Designing an antibody against an Icd-like protein

A tyrosine on a strand of the target sits at the centre of this site, where four residues of the starting antibody converge on it. The target is a host cell division inhibitor Icd-like protein from Gammaproteobacteria, and the binder is an antibody Fv. All structures and outcomes here are computed predictions, not laboratory measurements.

Target sequence: MREQPPTRHRPTLYLVYATPLADGRTVKDTVAARDEDEAYQKARELYPRDRFAVTVYLQSADDD

Starting design: VH: QVQLKESGPGLVAPSQSLSITCTVSGFSLDDNVVHWVRQPPGKGLEWLGMMLDEDYKSYNSALKSRLSISKDNSKSQVFLKMNSLQTDDTAMYYCASNPLLLRYIIHYWGQGTSVTVSS VL: DIVMTQSPSSLAMSVGQKVTMNCKSSQSLLRRYDGNNALAWYQQKPGQSPKLLIYFASTRASGVPDRFIGSGSGTDFTLTISSVEAEDLADYFCQQNYRVPLTFGGGTKVEIK

This is the structural model for those sequences.
Amino acid sequence: MREQPPTRHRPTLYLVYATPLADGRTVKDTVAARDEDEAYQKARELYPRDRFAVTVYLQSADDD
Amino acid sequence: QVQLKESGPGLVAPSQSLSITCTVSGFSLDDNVVHWVRQPPGKGLEWLGMMLDEDYKSYNSALKSRLSISKDNSKSQVFLKMNSLQTDDTAMYYCASNPLLLRYIIHYWGQGTSVTVSS
Amino acid sequence: DIVMTQSPSSLAMSVGQKVTMNCKSSQSLLRRYDGNNALAWYQQKPGQSPKLLIYFASTRASGVPDRFIGSGSGTDFTLTISSVEAEDLADYFCQQNYRVPLTFGGGTKVEIK
């Protein structure tokens, strides 16, 4: 019994779509976050505002 | 030039299934989300669902058990299936586009296709 | 689900008058991370599909005349037509696009006397 109980929350996955402000294709990525605000914050660490437009979506499997 | 066009059966008997095809042009299904919305005669708008990609579909919670949305990128088509139709499913059915980066903002609407559920 | 409530359900105005209609949401639509209110307005003329007028509560969509003015924040929003024209005869719907399921207000019918 060495495993402590896990956190009460399992991380939720968010889809990240980032489009370069310059010419370029939209990049699709994934971040784990507790909510949408955290997901957006993590996405902005990867895709800075001065170079990318970013949006996030709560990832949903077909049945989830 | 962005266009969406719905094609459906018109008349459906109760308890049968509805299948509607949305054919799009002027945009890529990789960069746009397609939503389905219906409007009963003389009434307001009801969102049915959307498909972002294979990893993300979302449905109206009250209708989720009866709805399925799929797409075929090679044909520029999105499909709505609804099971177990009843007379109160009679409505105009629309598909509508949402540029991916304008999260959940529906920009362009199809002309709609009328579906009547009648015994 | 976020409930959207519109008022009035209908109104009639003469050409040139100011039209004001309201939309309330059951919770705040202000998205913290980008500072935008996730509220859109649609116009539906008789026999036609809906048309996007306003998004982010106050940003006019391309080609929408200046007389259409969206305002408000949080839970209380207003669409104003500053000087109504005969072609503005339509149903007007607000919609929250804060989260799925997306929901619409019940609509305001604008008639021209």

Numbering runs sequentially along each chain, without an antibody numbering scheme. The central tyrosine is target Y57, contacted by heavy-chain L52 in CDR-H2 and L100, R103 and Y104 in CDR-H3. Heavy-chain D53 and D55 form salt bridges with target K28, while light-chain R32 and Y33 in CDR-L1 meet a target helix bearing E36, D37 and Y40.

Trial 1. What does heavy-chain Y56N/L100I do to the starting design? Heavy-chain Y56, in CDR-H2, rests on target Q59 and S60, while L100 lies against target Y17 and Y57 and makes a backbone hydrogen bond to the latter. Result: The design ranks higher, and both changes carry forward. The isoleucine keeps the leucine's contacts, and the asparagine settles against target L15. A beta-branched side chain may fit the two tyrosines better, but neither change is tested alone.

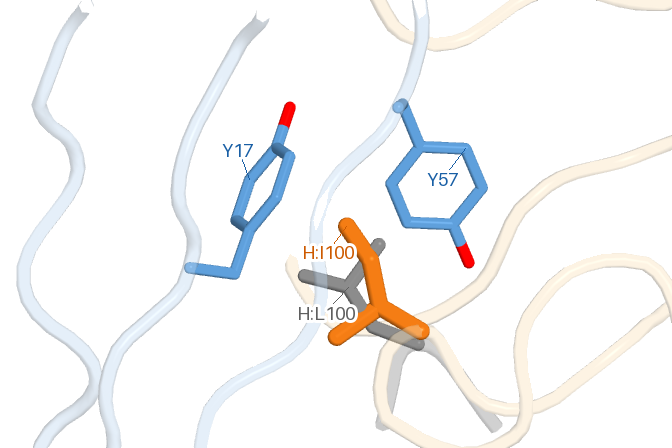
Heavy-chain L100I beside target Y17 and Y57, with the old side chain gray, the new one orange and target residues blue. Here and below, any dashes link polar atoms that lie close in one sampled model; the description keeps to bonds found in a majority of the models.

Trial 2. How does heavy-chain P99L/L102I/Y104K fare? All three positions lie in CDR-H3, where P99 and L102 only graze target Y57 and Y104 presses against it. Result: It ranks lower than the best design so far. The lysine forms a salt bridge with target E36, touches T55 and hydrogen-bonds to the V56 backbone. Heavy-chain R103 loses its hold on target E36, V56 and Y57, so the lysine may simply displace a well-placed arginine while costing an aromatic contact. The other two changes could also contribute.

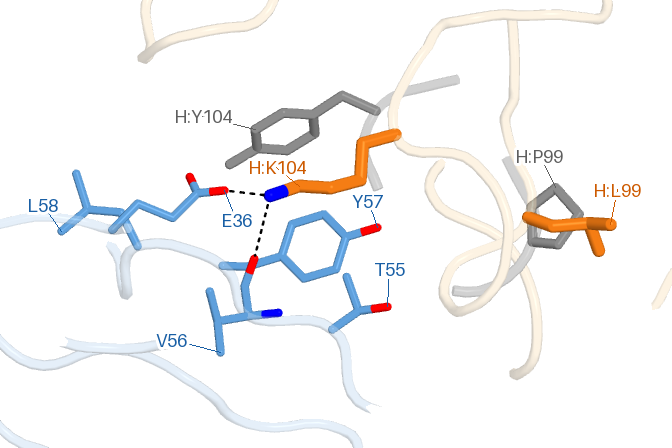
Heavy-chain Y104K and P99L, with target E36, T55, V56, Y57 and L58.

Trial 3. What follows from pairing heavy-chain I100W with light-chain Y33K? The isoleucine contacts target Y17 and Y57, and the tyrosine covers target E36, D37 and Y40. Result: The pair ranks lower, and the prediction settles on no reliable binding arrangement. Tryptophan may be too bulky for this spot, but there are no dependable contacts from which to judge either change.

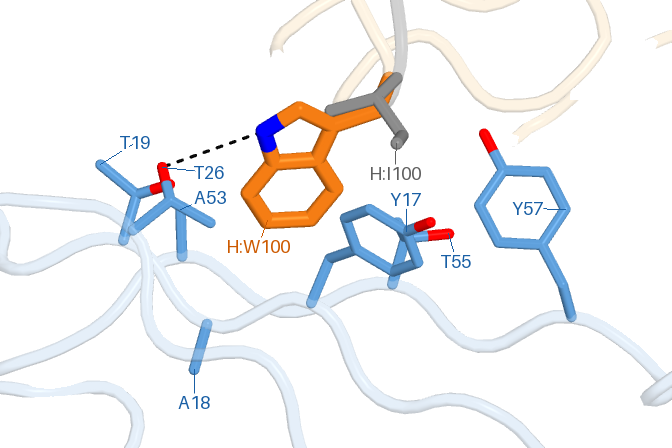
Heavy-chain I100W, with target residues including Y17, T19, T55 and Y57.

Trial 4. What happens with light-chain Y33F alone, which removes the hydroxyl from the ring lying on target E36, D37 and Y40? Result: The ranking is about the same, and the tyrosine stays. Phenylalanine sits against target Y40, Q41 and R44, while light-chain R31 gains a salt bridge with target E36. The hydroxyl appears dispensable here.

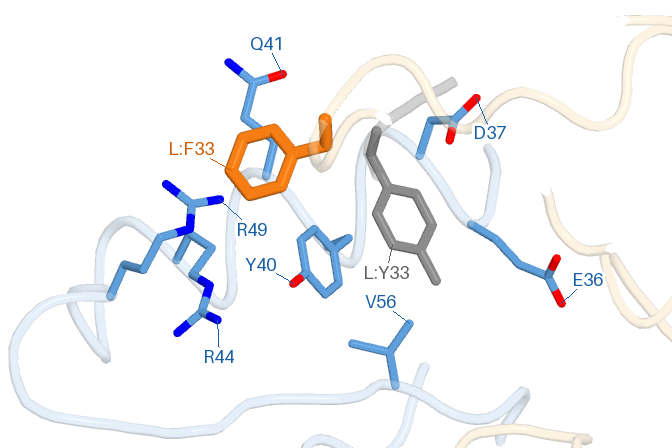
Light-chain Y33F, with target residues including E36, D37, Y40, Q41 and R44.

Trial 5. Where does heavy-chain L102F/Y104R with light-chain Y33P rank? Heavy-chain L102 brushes target Y57, heavy-chain Y104 leans on it, and the light-chain tyrosine lies along the target helix. Result: It ranks lower, with no trustworthy placement on the target. Removing two contacting rings could be responsible, as could proline's constraint on the CDR-L1 backbone, but the effects cannot be separated.

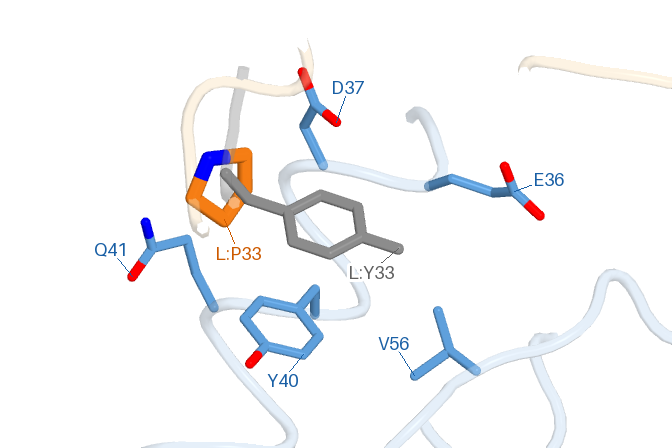
Light-chain Y33P, with target E36, D37, Y40, Q41 and V56.

Trial 6. How does light-chain Y33R compare, putting a positive charge where the ring meets target E36, D37 and Y40? Result: It comes out roughly level and is not kept. Arginine pairs with target E36 and still lies against Y40. Elsewhere, heavy-chain D55 gains contacts while heavy-chain L52 and N98 lose theirs with target Y57. The acidic helix seems to accept arginine in place of a ring, with gains and losses perhaps cancelling.

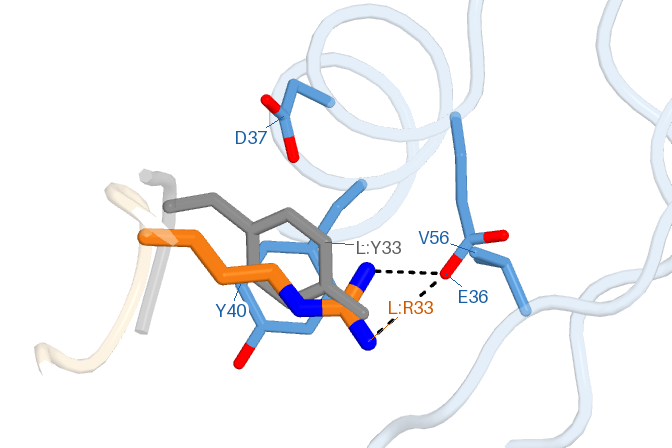
Light-chain Y33R, with target E36, D37, Y40 and V56.

Trial 7. What is the effect of heavy-chain L101Q? This CDR-H3 leucine touches target Y17 and T19, and its backbone hydrogen-bonds to T55. Result: Glutamine ranks higher and joins the best design so far. It keeps the backbone bond, fits against target T19, A53 and V54, and adds hydrogen bonds to the T19 and T55 side chains and the Y17 and T55 backbone. Its amide probably suits strands that offer threonine hydroxyls and accessible backbone groups.

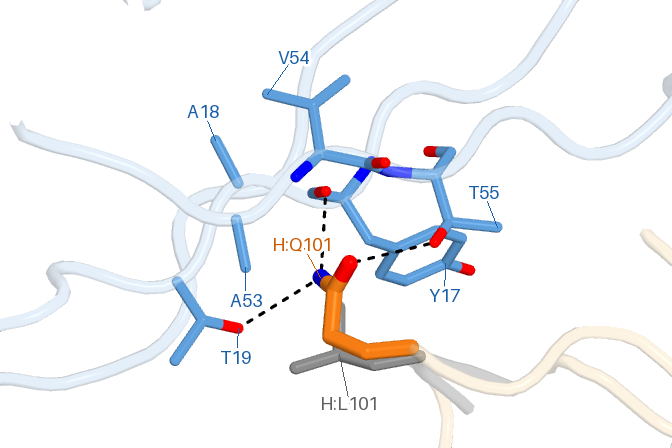
Heavy-chain L101Q, with target Y17, A18, T19, A53, V54 and T55.

Trial 8. What comes of heavy-chain V34I/Q101L/I106L? The glutamine holds the hydrogen bonds just described, while heavy-chain V34 in CDR-H1 and I106 in CDR-H3 have no lasting target contact. Result: The ranking hardly moves, and nothing is adopted. The restored leucine touches target T19 and A53 and keeps the backbone bond to T55, and heavy-chain N56 gains contact with target Q59. The contacts do not clearly explain why losing the amide costs so little here.

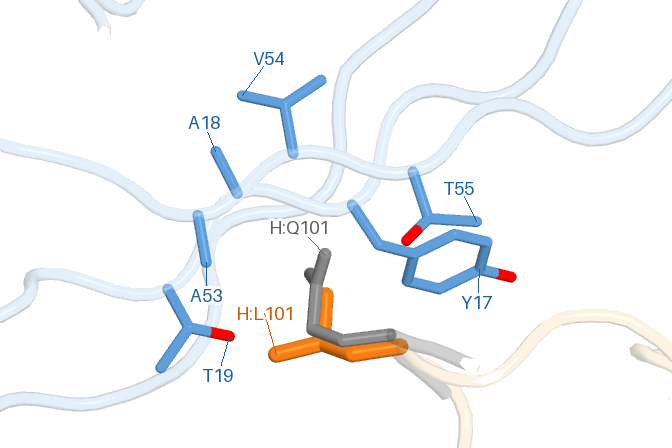
Heavy-chain Q101L, with target residues including T19, A53 and T55.

Trial 9. How does heavy-chain N32H/L102M rank? Neither N32 in CDR-H1 nor L102 in CDR-H3 consistently touches the target at this stage. Result: It ranks higher, and both changes are kept. The new side chains make no steady contact either, so the interface offers no explanation. An effect on loop shape is possible, from either change or both.

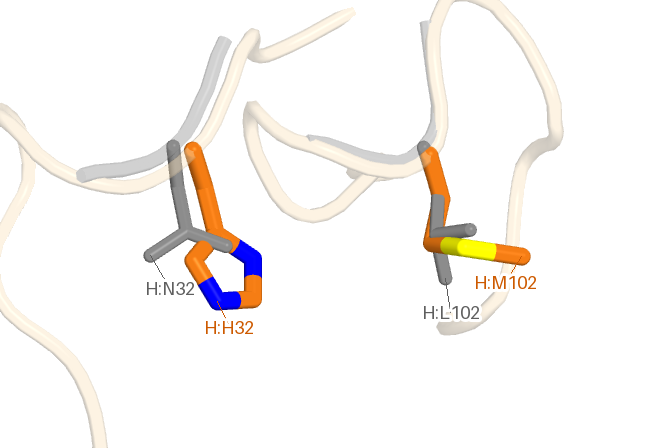
Heavy-chain L102M and N32H, with no target residue near enough to draw.

Trial 10. What happens when heavy-chain V33T accompanies light-chain Y33R? The CDR-H1 valine rests on target Y57, while the tyrosine covers target E36, D37 and Y40 and hydrogen-bonds to both acids. Result: This combination ranks lower. Arginine forms salt bridges with both acids, but threonine only skims target Y57. Since light-chain Y33R alone is neutral in trial 6, an unreplaced loss of packing on target Y57 is a plausible cause, although the surrounding design now differs.

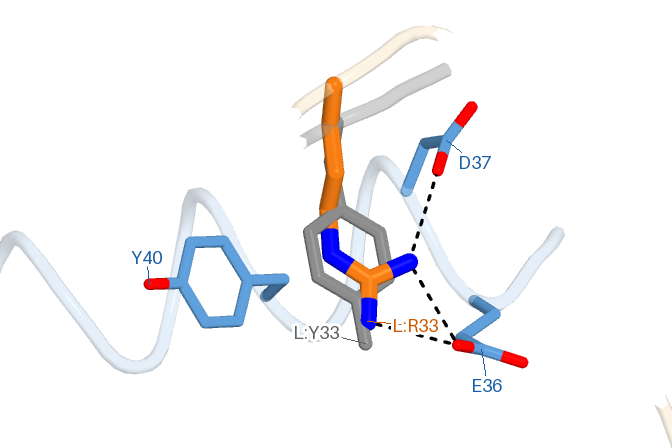
Light-chain Y33R, with target E36, D37 and Y40.

Trial 11. How does the design respond to heavy-chain H32N/Q101G with light-chain R32S? The histidine has no steady contact, the glutamine bonds to target Y17, T19, V54 and T55, and the arginine now barely reaches target D37. Result: The design ranks lower. Serine hydrogen-bonds to target D37, but glycine retains only the backbone bond to T55, and heavy-chain I100 loses its packing on target Y57. Glycine probably leaves a gap and loosens CDR-H3, though undoing part of trial 9 may also matter.

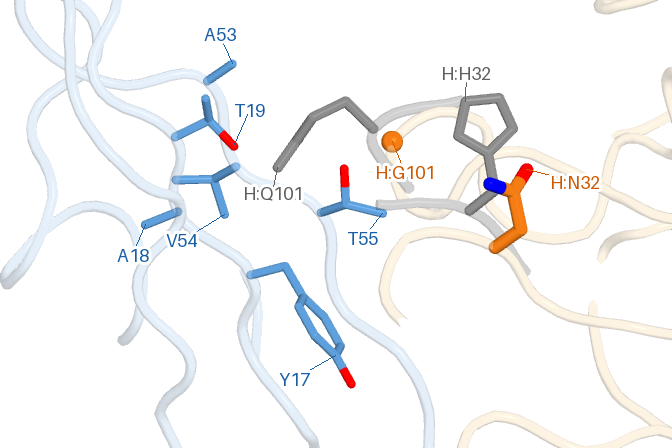
Heavy-chain Q101G and H32N, with target residues including Y17, T19, V54 and T55.

Trial 12. What about heavy-chain Q101L with light-chain R32N? Again the glutamine is bonded to the target strands, and the arginine grazes target D37. Result: The variant ranks about level with the best design so far and is set aside. Leucine spreads over target Y17, T19, A53, V54 and T55, and asparagine hydrogen-bonds to D37. Heavy-chain D55 and N56 gain hydrogen bonds to target Q59 and Y17, respectively. These bonds and the leucine's packing may offset the missing amide.

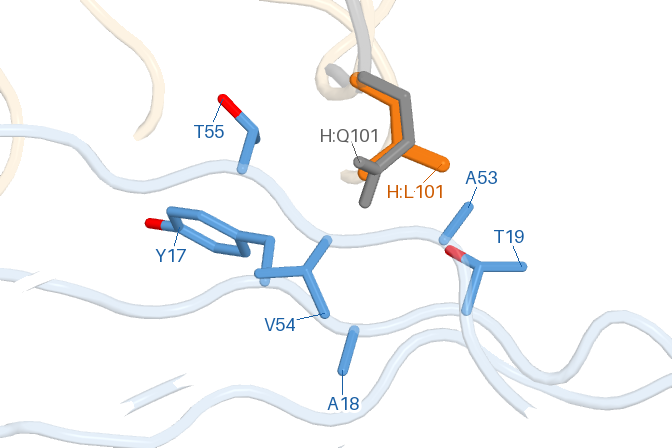
Heavy-chain Q101L, with target residues including Y17, T19, A53, V54 and T55.

Trial 13. Where does heavy-chain N56W with light-chain R32K/Y33R land? The asparagine lies against target L15 and Y57, the arginine brushes D37, and the tyrosine covers E36, D37 and Y40. Result: It ranks far lower, and the antibody shifts on the target. Tryptophan meets target Y17, T55 and Y57, the new arginine pairs with both helix acids, and lysine finds no steady partner. Heavy-chain V33 and N98 lose target Y57, and heavy-chain K57 loses its backbone bond to target S60. The bulky tryptophan may drive the shift, though it is not tested alone.

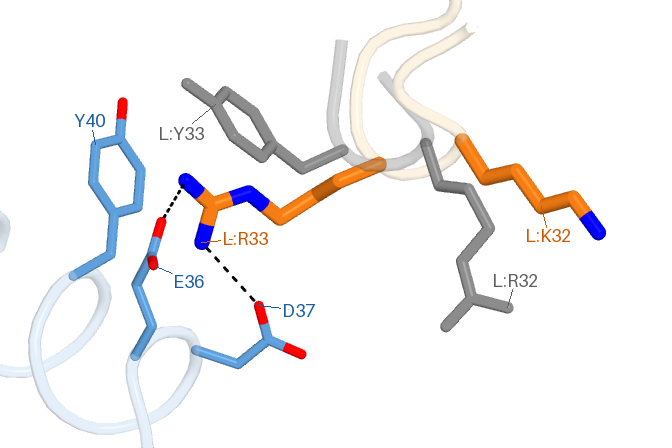
Light-chain Y33R and R32K, with target E36, D37 and Y40 and the old binder laid onto the new pose.

Trial 14. How does heavy-chain Q101L fare with light-chain R32S? These replace the glutamine bonded to the target strands and the arginine at the edge of target D37. Result: There is little difference in rank, and neither change is kept. Leucine covers the same target residues as in trial 12, the same CDR-H2 bonds appear, and serine hydrogen-bonds to target D37. Set beside trial 11, this suggests that filling the space at heavy-chain position 101 matters more than polarity.

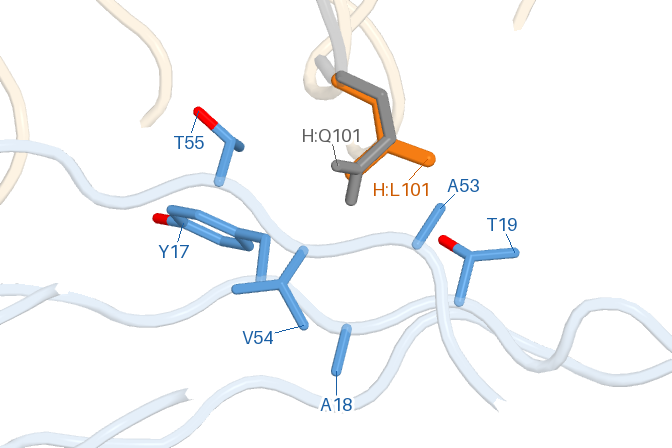
Heavy-chain Q101L, shown with target Y17, A18, T19, A53, V54 and T55.

Trial 15. What does light-chain R32S do by itself, replacing an arginine in only slight contact with target D37? Result: The ranking is essentially unchanged, so the best design so far stands. Serine hydrogen-bonds to target D37 without evident benefit. This points to the heavy-chain changes as the likelier cause of the drop in trial 11.

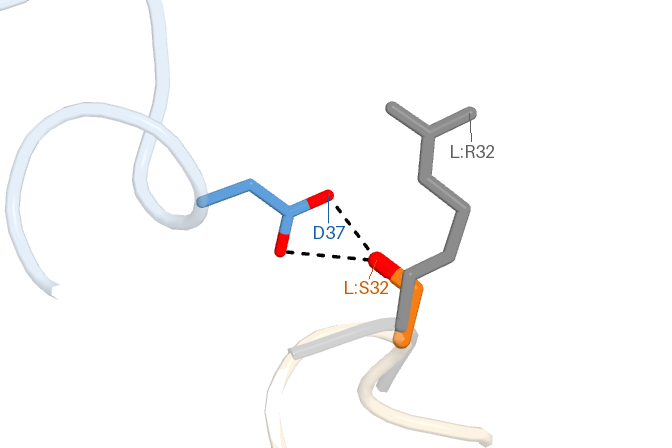
Light-chain R32S beside target D37.

Trial 16. What is the outcome of heavy-chain V33A/S58Y with light-chain R32S? The valine rests on target Y57, the CDR-H2 serine just reaches S60, and the arginine skims D37. Result: The design ranks higher, and all three changes carry forward. The new tyrosine lies on target Q59 and S60 and hydrogen-bonds to the backbone of L58 and S60, while the new serine bonds to D37. Alanine has no steady contact, but heavy-chain M50 now meets target Y57, perhaps supplying the replacement missing in trial 10. Heavy-chain N56 also bonds to the target S60 backbone. The tyrosine's longer reach is a plausible contributor, but its effect is not isolated.

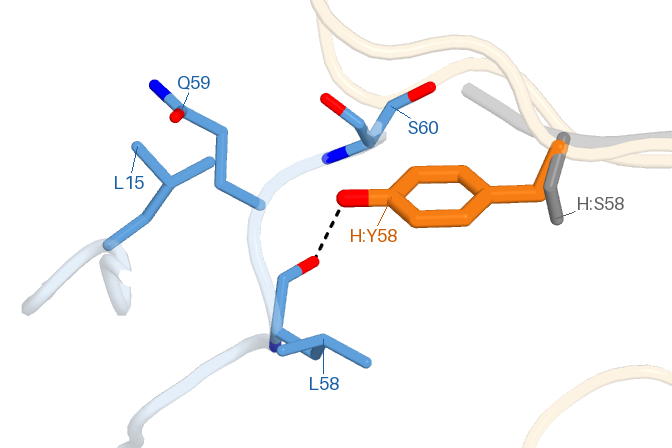
Heavy-chain S58Y, with target L15, L58, Q59 and S60.

Trial 17. How does heavy-chain H107M with light-chain N97T compare? These residues, in CDR-H3 and CDR-L3, make no sustained target contact. Result: The pair ranks about the same and is not adopted. Neither replacement engages the target, which may be why little changes.

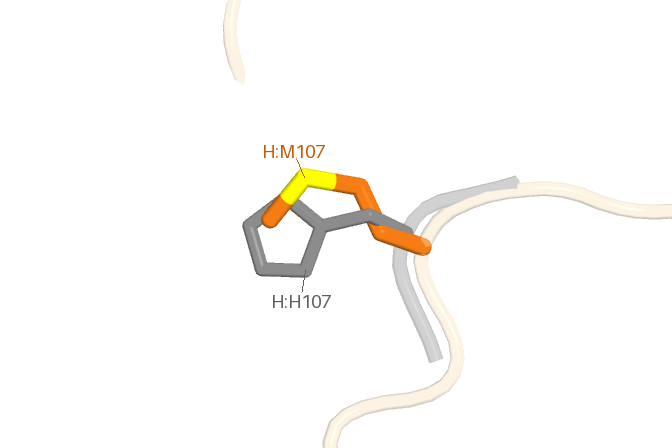
Heavy-chain H107M, with no target residue close enough to show.

The best design overall comes from trial 16. It carries heavy-chain N32H/V33A/Y56N/S58Y/L100I/L101Q/L102M and light-chain R32S, ranks far higher than the start, and has a confidently predicted interface.

Final design: VH: QVQLKESGPGLVAPSQSLSITCTVSGFSLDDHAVHWVRQPPGKGLEWLGMMLDEDNKYYNSALKSRLSISKDNSKSQVFLKMNSLQTDDTAMYYCASNPIQMRYIIHYWGQGTSVTVSS VL: DIVMTQSPSSLAMSVGQKVTMNCKSSQSLLRSYDGNNALAWYQQKPGQSPKLLIYFASTRASGVPDRFIGSGSGTDFTLTISSVEAEDLADYFCQQNYRVPLTFGGGTKVEIK

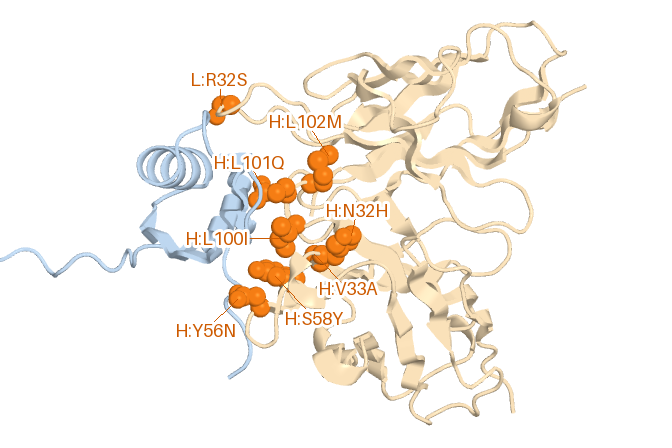
The whole final complex, with the target pale blue, the binder pale orange and side chains that differ from the start as orange spheres.

The predictions favor a binder that surrounds target Y57 with hydrophobic and aromatic side chains, here heavy-chain M50, L52, I100 and Y104, supported by a hydrogen bond from heavy-chain N98. Heavy-chain R103 links this patch to target E36. Heavy-chain position 101 needs enough side chain to cover target T19 and A53: glutamine ranks higher in the one direct comparison, although leucine keeps pace in combinations. In CDR-H2, the favored design places a small polar residue at heavy-chain position 56 and a tyrosine at 58 to engage the target backbone around S60, with heavy-chain D53 facing target K28.

At the target helix, light-chain position 33 accepts tyrosine, phenylalanine or, as a lone change, arginine, each reaching target Y40. Light-chain position 32 tolerates a small polar residue, and extra salt bridges to the helix bring no predicted gain. Though seen only in combinations, the changes the predictions argue against are tryptophan at heavy-chain 56 or 100, glycine at heavy-chain 101, a positive charge at heavy-chain 104, lysine or proline at light-chain 33, and giving up packing on target Y57 without replacing it.